The target is bacterial 6,7-dimethyl-8-ribityllumazine synthase.

Target sequence: MYREINRTQVPQDIAKDFKIAVVYASWHPEIIDKLIEGAKSTAIEANVPEENLQYFQVAGSYEIPQMVECLARSQTYAAIVPLGCVVQGRTNHFDLICNMLSTSLDQIGRKHAVAVSFGIVTAKDMDQAISRADGTKGNKGQEAMNAALSLAVSMKSAQ

Starting minibinder sequence: SLFVLDFTNAGGGYYTLRDIETGEEYLLDFDTFLQLSAALMKAYERDDMEDAIVELTDINGNTVIVQADNVRADEDKEYLRRLAQ

Here is the predicted structure of the unmutated complex.
Amino acid sequence: MYREINRTQVPQDIAKDFKIAVVYASWHPEIIDKLIEGAKSTAIEANVPEENLQYFQVAGSYEIPQMVECLARSQTYAAIVPLGCVVQGRTNHFDLICNMLSTSLDQIGRKHAVAVSFGIVTAKDMDQAISRADGTKGNKGQEAMNAALSLAVSMKSAQ
Amino acid sequence: SLFVLDFTNAGGGYYTLRDIETGEEYLLDFDTFLQLSAALMKAYERDDMEDAIVELTDINGNTVIVQADNVRADEDKEYLRRLAQ
């Protein structure tokens, strides 16, 4: 095993050939716009050509898994990055909704052998949600794109 | 009825919807789980959990009608809490 070659996971020439789907919800556009920018800048820094980033808008978070599965089924994309925002509501269902959403996205990625990350901000209130996108506590879109690219590279290497 | 959605076997492609009042269990495949998930998320975003109803068919062909407000993810915590009342 080559120490120099095997010590880091580098955004490589492999990423330059990746097509990436970014699926984003329409809710809370100020937050979503920041997530998209974080995801886009991350992909560009990893040598994904900007023209290989395709954007798909959906109305709400409930449509995200449906769109992601449609895109995963096509086998067009090395990775799919869902971006959304779920803020705790009036009823005691926040944990259930977040679990169903993450489980759906994980299972879609497994079913279709496509890297699918989790770029959905899940927060107790709007202040927390904003902090997950504006750089104060990082950017969930950046994190989700990093995770998707890392997994896509690993999956391609394992083939 | 009050239901708990159990994710324990999600890695195997199964989801258990358990009626905690009768003990009846409905095994859902992934497509049916997505149907349930979409209905609940839509109701949640629209603040409509008390009125939203979804009809599901489990893998055995058994039908169940579920009100979104009556579904929970944490059976042990919610089940024990309700029994203590």

Every structure and binding effect described here is computed rather than measured.

Problem: How does the binder fare with glutamine in place of Tyr44 and phenylalanine in place of Ala73?

Solution: Predicted binding is much weaker. In the starting design, Tyr44 lies against the target's His93, Phe94 and Ile97 and hydrogen-bonds to its Gly89 backbone, while Ala73 touches target Leu96. The altered binder cannot be placed reliably, so its contacts are unknown. The start remains the incumbent, the best design so far.

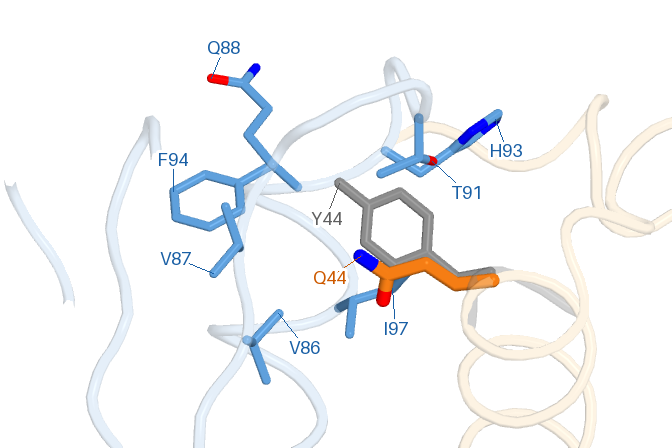
Glutamine in place of Tyr44, with the old side chain gray, the new one orange and target residues, including His93, Phe94 and Ile97, blue. Here and below, any dashes link polar atoms that lie close in one sampled model; the text goes by what most predictions agree on, which may be fewer bonds.

Problem: What does glutamine in place of Tyr44 do alone?

Solution: It is predicted to be harmful and is dropped. Glutamine still touches target Ile97 but loses Gly89, His93 and Phe94, probably lacking the ring's reach and flat surface. A new hydrogen bond from binder Glu45 to target Trp27 does not compensate. The setback is smaller than before, suggesting that bulky Phe73 adds harm of its own.

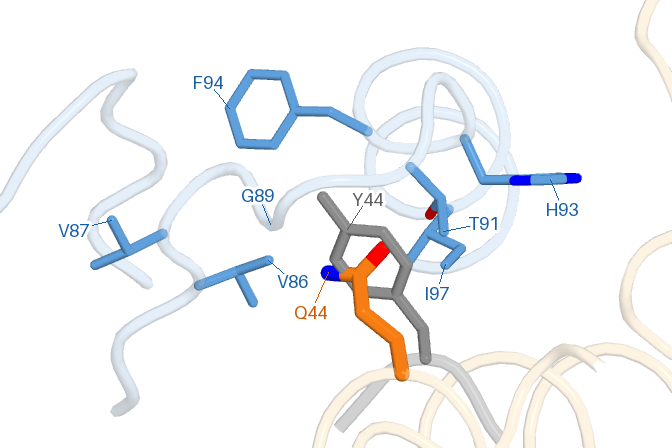
Glutamine in place of Tyr44, near target Gly89, His93, Phe94 and Ile97.

Problem: What about tyrosine in place of Phe30, in the binder's first helix?

Solution: The modelled interface deteriorates. The added hydroxyl allows a hydrogen bond to target Glu69, but the ring leaves target Ser104 and Ile108, keeping Gln107 and Lys111. The lost packing seems to outweigh hydrogen bonds gained here and elsewhere, and Phe30 stays.

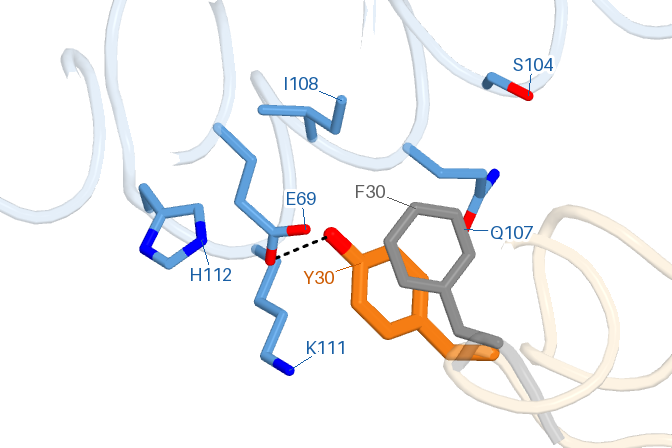
Tyrosine in place of Phe30, near target Glu69, Ser104, Gln107, Ile108 and Lys111.

Problem: What follows from valine in place of both Leu5 and Phe33, with isoleucine in place of Glu50?

Solution: These changes are expected to reduce affinity sharply, and none is kept. In the incumbent, Leu5 and Phe33 both rest against target Met100, and Glu50 forms a salt bridge with target Arg90. Shorter side chains and a lost charge could undermine both patches, but no dependable complex emerges to show this.

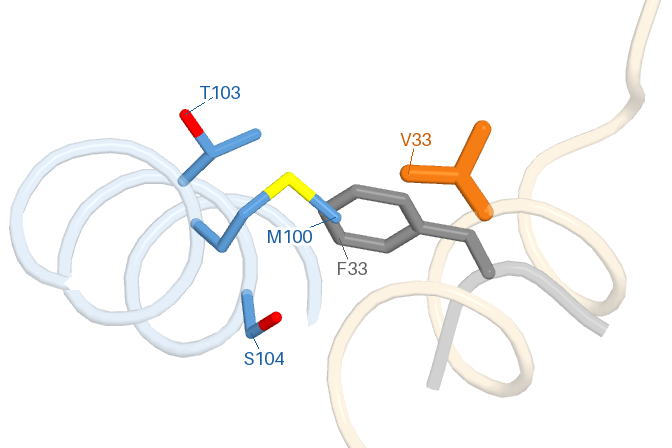
Valine in place of Phe33, near target Met100, Thr103 and Ser104.

Problem: What is the effect of threonine in place of Ala38, in the first helix?

Solution: Predicted binding is stronger, and this design becomes the incumbent. Either residue only grazes target Tyr62 and Gln66. Elsewhere, binder Glu45 gains contact with Tyr62 while binder Leu36 leaves target Met100. The contacts do not clearly explain the gain.

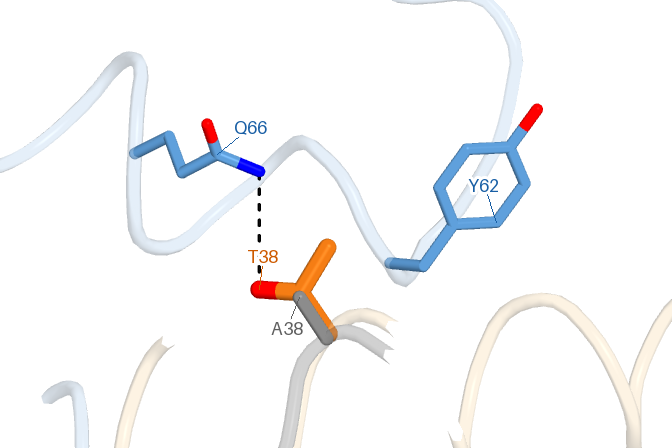
Threonine in place of Ala38, near target Tyr62 and Gln66.

Problem: How does the new incumbent respond to aspartate in place of Gly11 and phenylalanine in place of Tyr15?

Solution: The modelled interface improves, and both changes carry forward. Gly11, in a binder loop, hardly reaches the target, whereas Asp11 forms a salt bridge and a backbone hydrogen bond with target Arg110, despite the like charge of target Asp106 nearby. Either ring at strand position 15 touches target Thr103. The charge pairing is the likelier cause, though it is not tested alone.

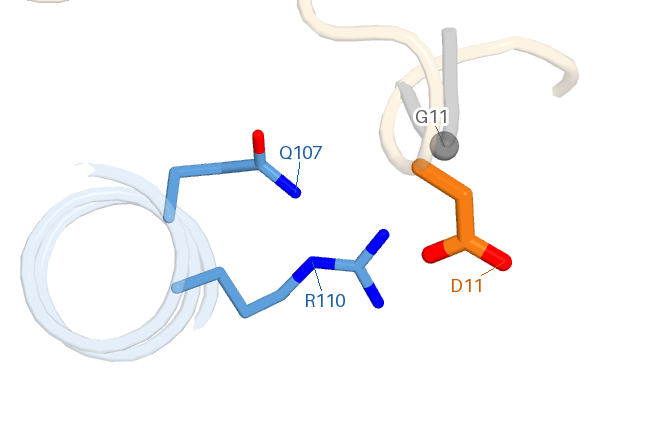
Aspartate in place of Gly11, near target Gln107 and Arg110.

Problem: What happens with isoleucine in place of Phe15, valine in place of Leu40 and arginine in place of Lys42?

Solution: The combination is predicted to be very harmful, so the incumbent stands. Val40 and Arg42 preserve contact with target Met100 and Tyr62, respectively. Ile15, however, only brushes target Thr103, and binder Phe7 loses target Leu96 and Met100. Removing the ring at position 15 may loosen this region, but any of the changes could contribute.

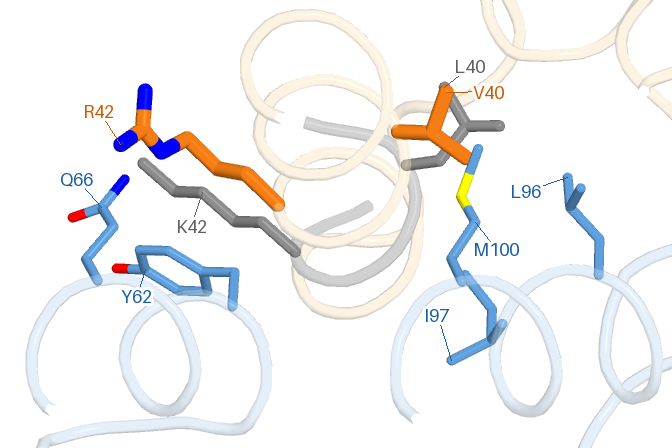
Valine in place of Leu40 and arginine in place of Lys42, near target Tyr62, Ile97 and Met100.

Problem: What about valine in place of Leu5 with alanine in place of Glu50?

Solution: Predicted binding is weaker, and both are discarded. Val5 no longer reaches target Met100, and uncharged Ala50 gives up the salt bridge to target Arg90. Either loss could explain the result.

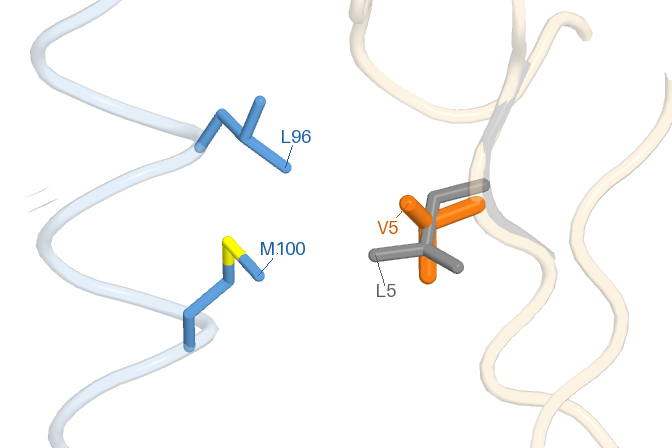
Valine in place of Leu5, near target Leu96 and Met100.

Problem: How does a design fare with leucine in place of Phe33 and glutamine in place of Asp69?

Solution: The modelled interface deteriorates severely. The incumbent, which stays, sets Phe33 across the target helix at Met100, Thr103 and Ser104, while its Asp69 makes a backbone hydrogen bond to target His93. Leucine may cover that helix less well, but the new complex is too uncertain to assign blame.

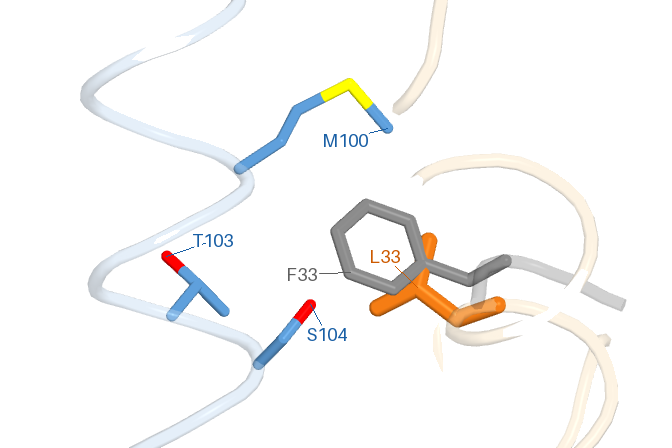
Leucine in place of Phe33, near target Met100, Thr103 and Ser104.

Problem: What does tyrosine in place of both Gly13 and Phe33 do?

Solution: The pair is expected to reduce affinity and is not adopted. Tyr13 gains packing against target Gln107 and Lys111. Tyr33 hydrogen-bonds to the target's Ser104 and Met100 backbone but stops packing against Met100 and Thr103. That may be a poor trade, although binder Val71 also loses its hydrogen bond to target His93.

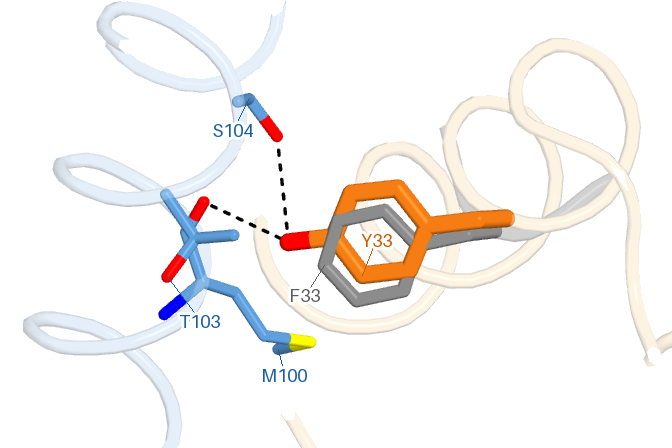
Tyrosine in place of Phe33, near target Met100, Thr103 and Ser104.

Problem: What follows from glycine in place of Ser37, glutamate in place of Arg46 and tyrosine in place of Arg72?

Solution: Predicted binding is about the same, so the incumbent remains. The old side chains hydrogen-bond to target Ser104, Tyr62 and His93, respectively, while their replacements make only glancing contact. Those bonds may be worth little, or a new one from binder Thr38 to target Gln66 may offset them.

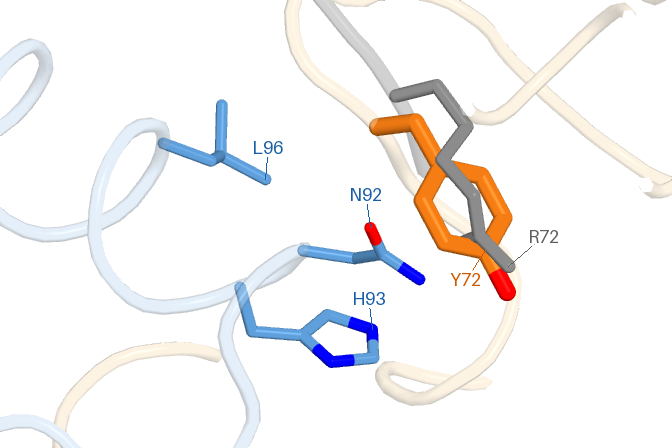
Tyrosine in place of Arg72, near target Asn92, His93 and Leu96.

Problem: What if tyrosine in place of Arg72 comes with histidine in place of Phe33?

Solution: This is predicted to be very harmful and is set aside. Tyr72 rests against target His93 without arginine's hydrogen bond, and His33 merely skims target Met100 and Ser104. Since the previous design tolerates Tyr72, suspicion falls on the smaller, more polar ring at position 33.

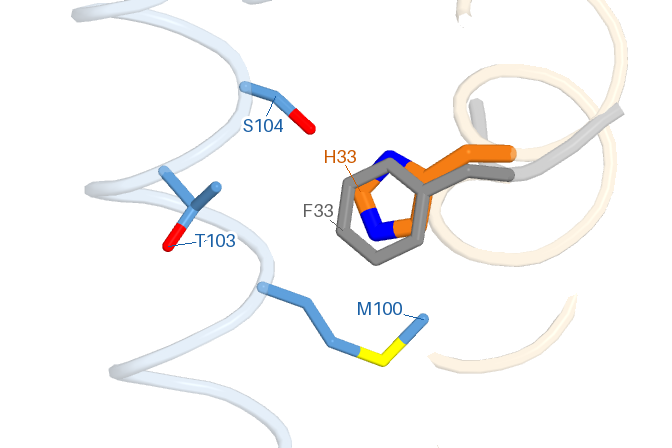
Histidine in place of Phe33, near target Met100, Thr103 and Ser104.

Problem: What is the effect of proline in place of Ser37?

Solution: Predicted binding is far weaker, and serine stays. Ser37 touches target Met100 and hydrogen-bonds to target Ser104, whereas the proline design finds no convincing binding position. Glycine is tolerated here alongside other changes, so the likelier trouble is that proline, lacking a backbone amide hydrogen, distorts the binder's first helix.

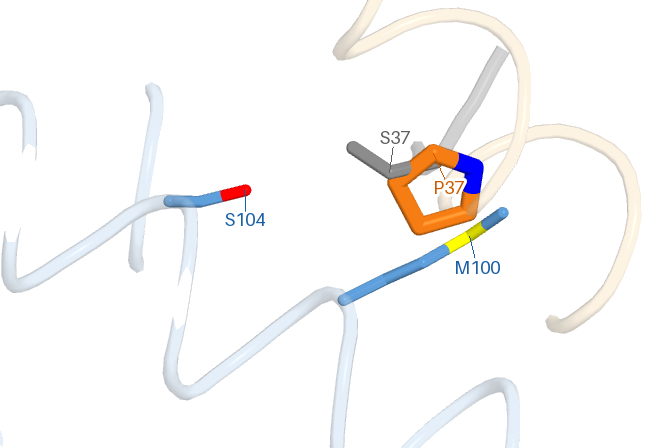
Proline in place of Ser37, near target Met100 and Ser104.

Problem: What about aspartate in place of Ala73, in a binder loop?

Solution: The change is predicted to be harmless, but brings no clear gain and is not kept. Asp73 sits more closely against target Leu96 than alanine does in the incumbent, while binder Val71 loses its backbone hydrogen bond to target His93. These effects may cancel.

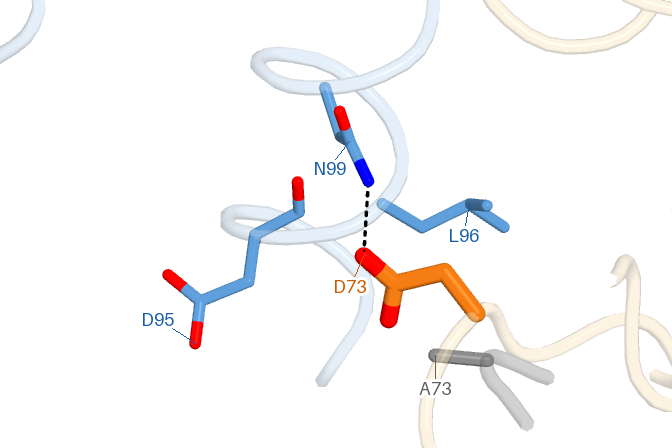
Aspartate in place of Ala73, near target Asp95, Leu96 and Asn99.

Problem: What happens with valine in place of Leu40, glutamate in place of Asp76 and arginine in place of Tyr79?

Solution: Together they are predicted to be helpful, giving a new incumbent. Valine touches target Met100 as leucine does, and positions 76 and 79, in the binder's second helix, have no lasting target contact before or after. Binder Leu5 and Met41 even lose some packing, so the contacts leave the gain unexplained.

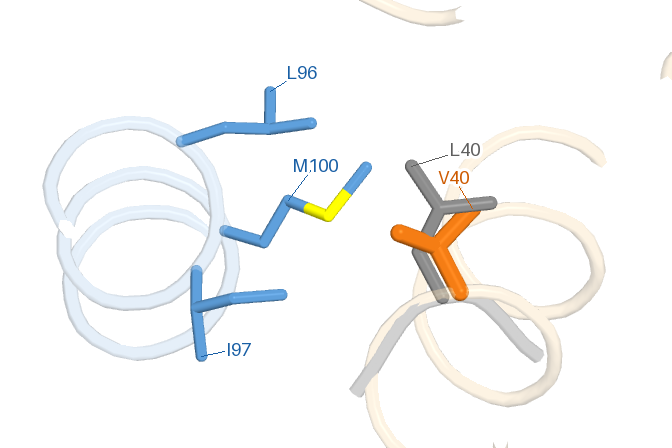
Valine in place of Leu40, near target Leu96, Ile97 and Met100.

Problem: How does this incumbent respond to glycine in place of Asp11 and alanine in place of Thr38?

Solution: Restoring these starting residues is expected to reduce affinity greatly, so the incumbent holds. Gly11 makes a backbone hydrogen bond to target Arg110 but cannot form the salt bridge. Position 38 stays at the fringe of target Tyr62 and Gln66, and binder Leu34 loses target Pro65. The result supports keeping Asp11 and Thr38 without separating their contributions.

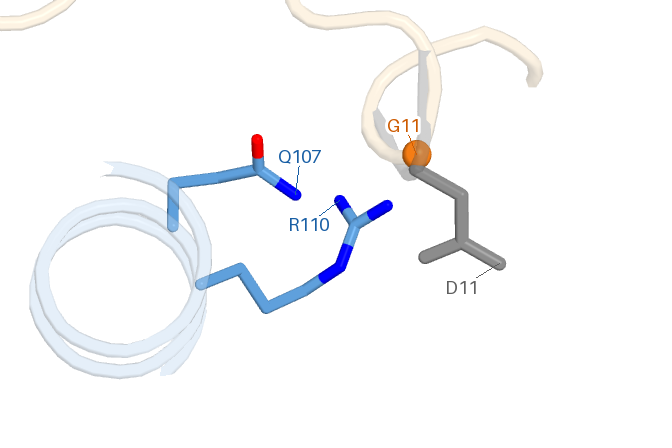
Glycine in place of Asp11, near target Gln107 and Arg110.

The best design overall carries Asp11, Phe15, Thr38, Val40, Glu76 and Arg79. Its interface is modelled with confidence, and its predicted binding is much stronger than that of the start.

Final sequence: SLFVLDFTNADGGYFTLRDIETGEEYLLDFDTFLQLSTAVMKAYERDDMEDAIVELTDINGNTVIVQADNVRADEEKERLRRLAQ

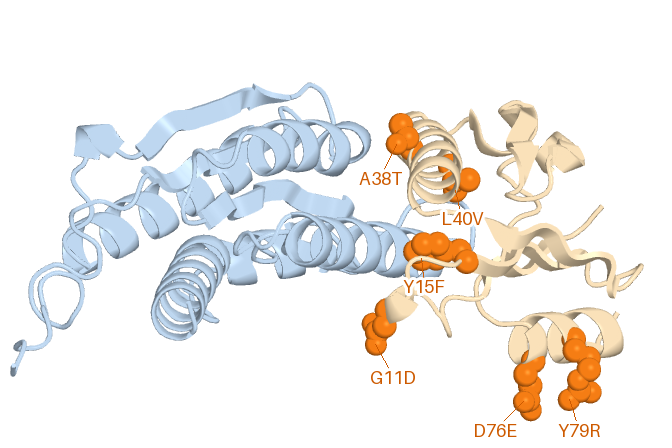
The final complex, with the target pale blue, the binder pale orange and side chains that differ from the start as orange spheres.

The predictions favor a binder that lays hydrophobic side chains along the target helix from Leu96 to Ile108, using Phe7, Phe15, Phe30, Phe33, Val40 and Met41. Single changes show that position 30 prefers phenylalanine to tyrosine, and that position 44, beside target Gly89 and His93, prefers tyrosine to glutamine. Every design that replaces Phe33 fares worse, though always with other changes present.

Around this core, the predictions favor acidic binder residues facing target arginines: Asp11 at Arg110, and Asp47 and Glu50 at Arg90. They also favor the binder's Thr38 and its combination of Val40, Glu76 and Arg79, for less evident reasons. They argue against proline at binder position 37, against giving up aromatic packing for hydrogen bonds, and probably against a bulky ring at position 73.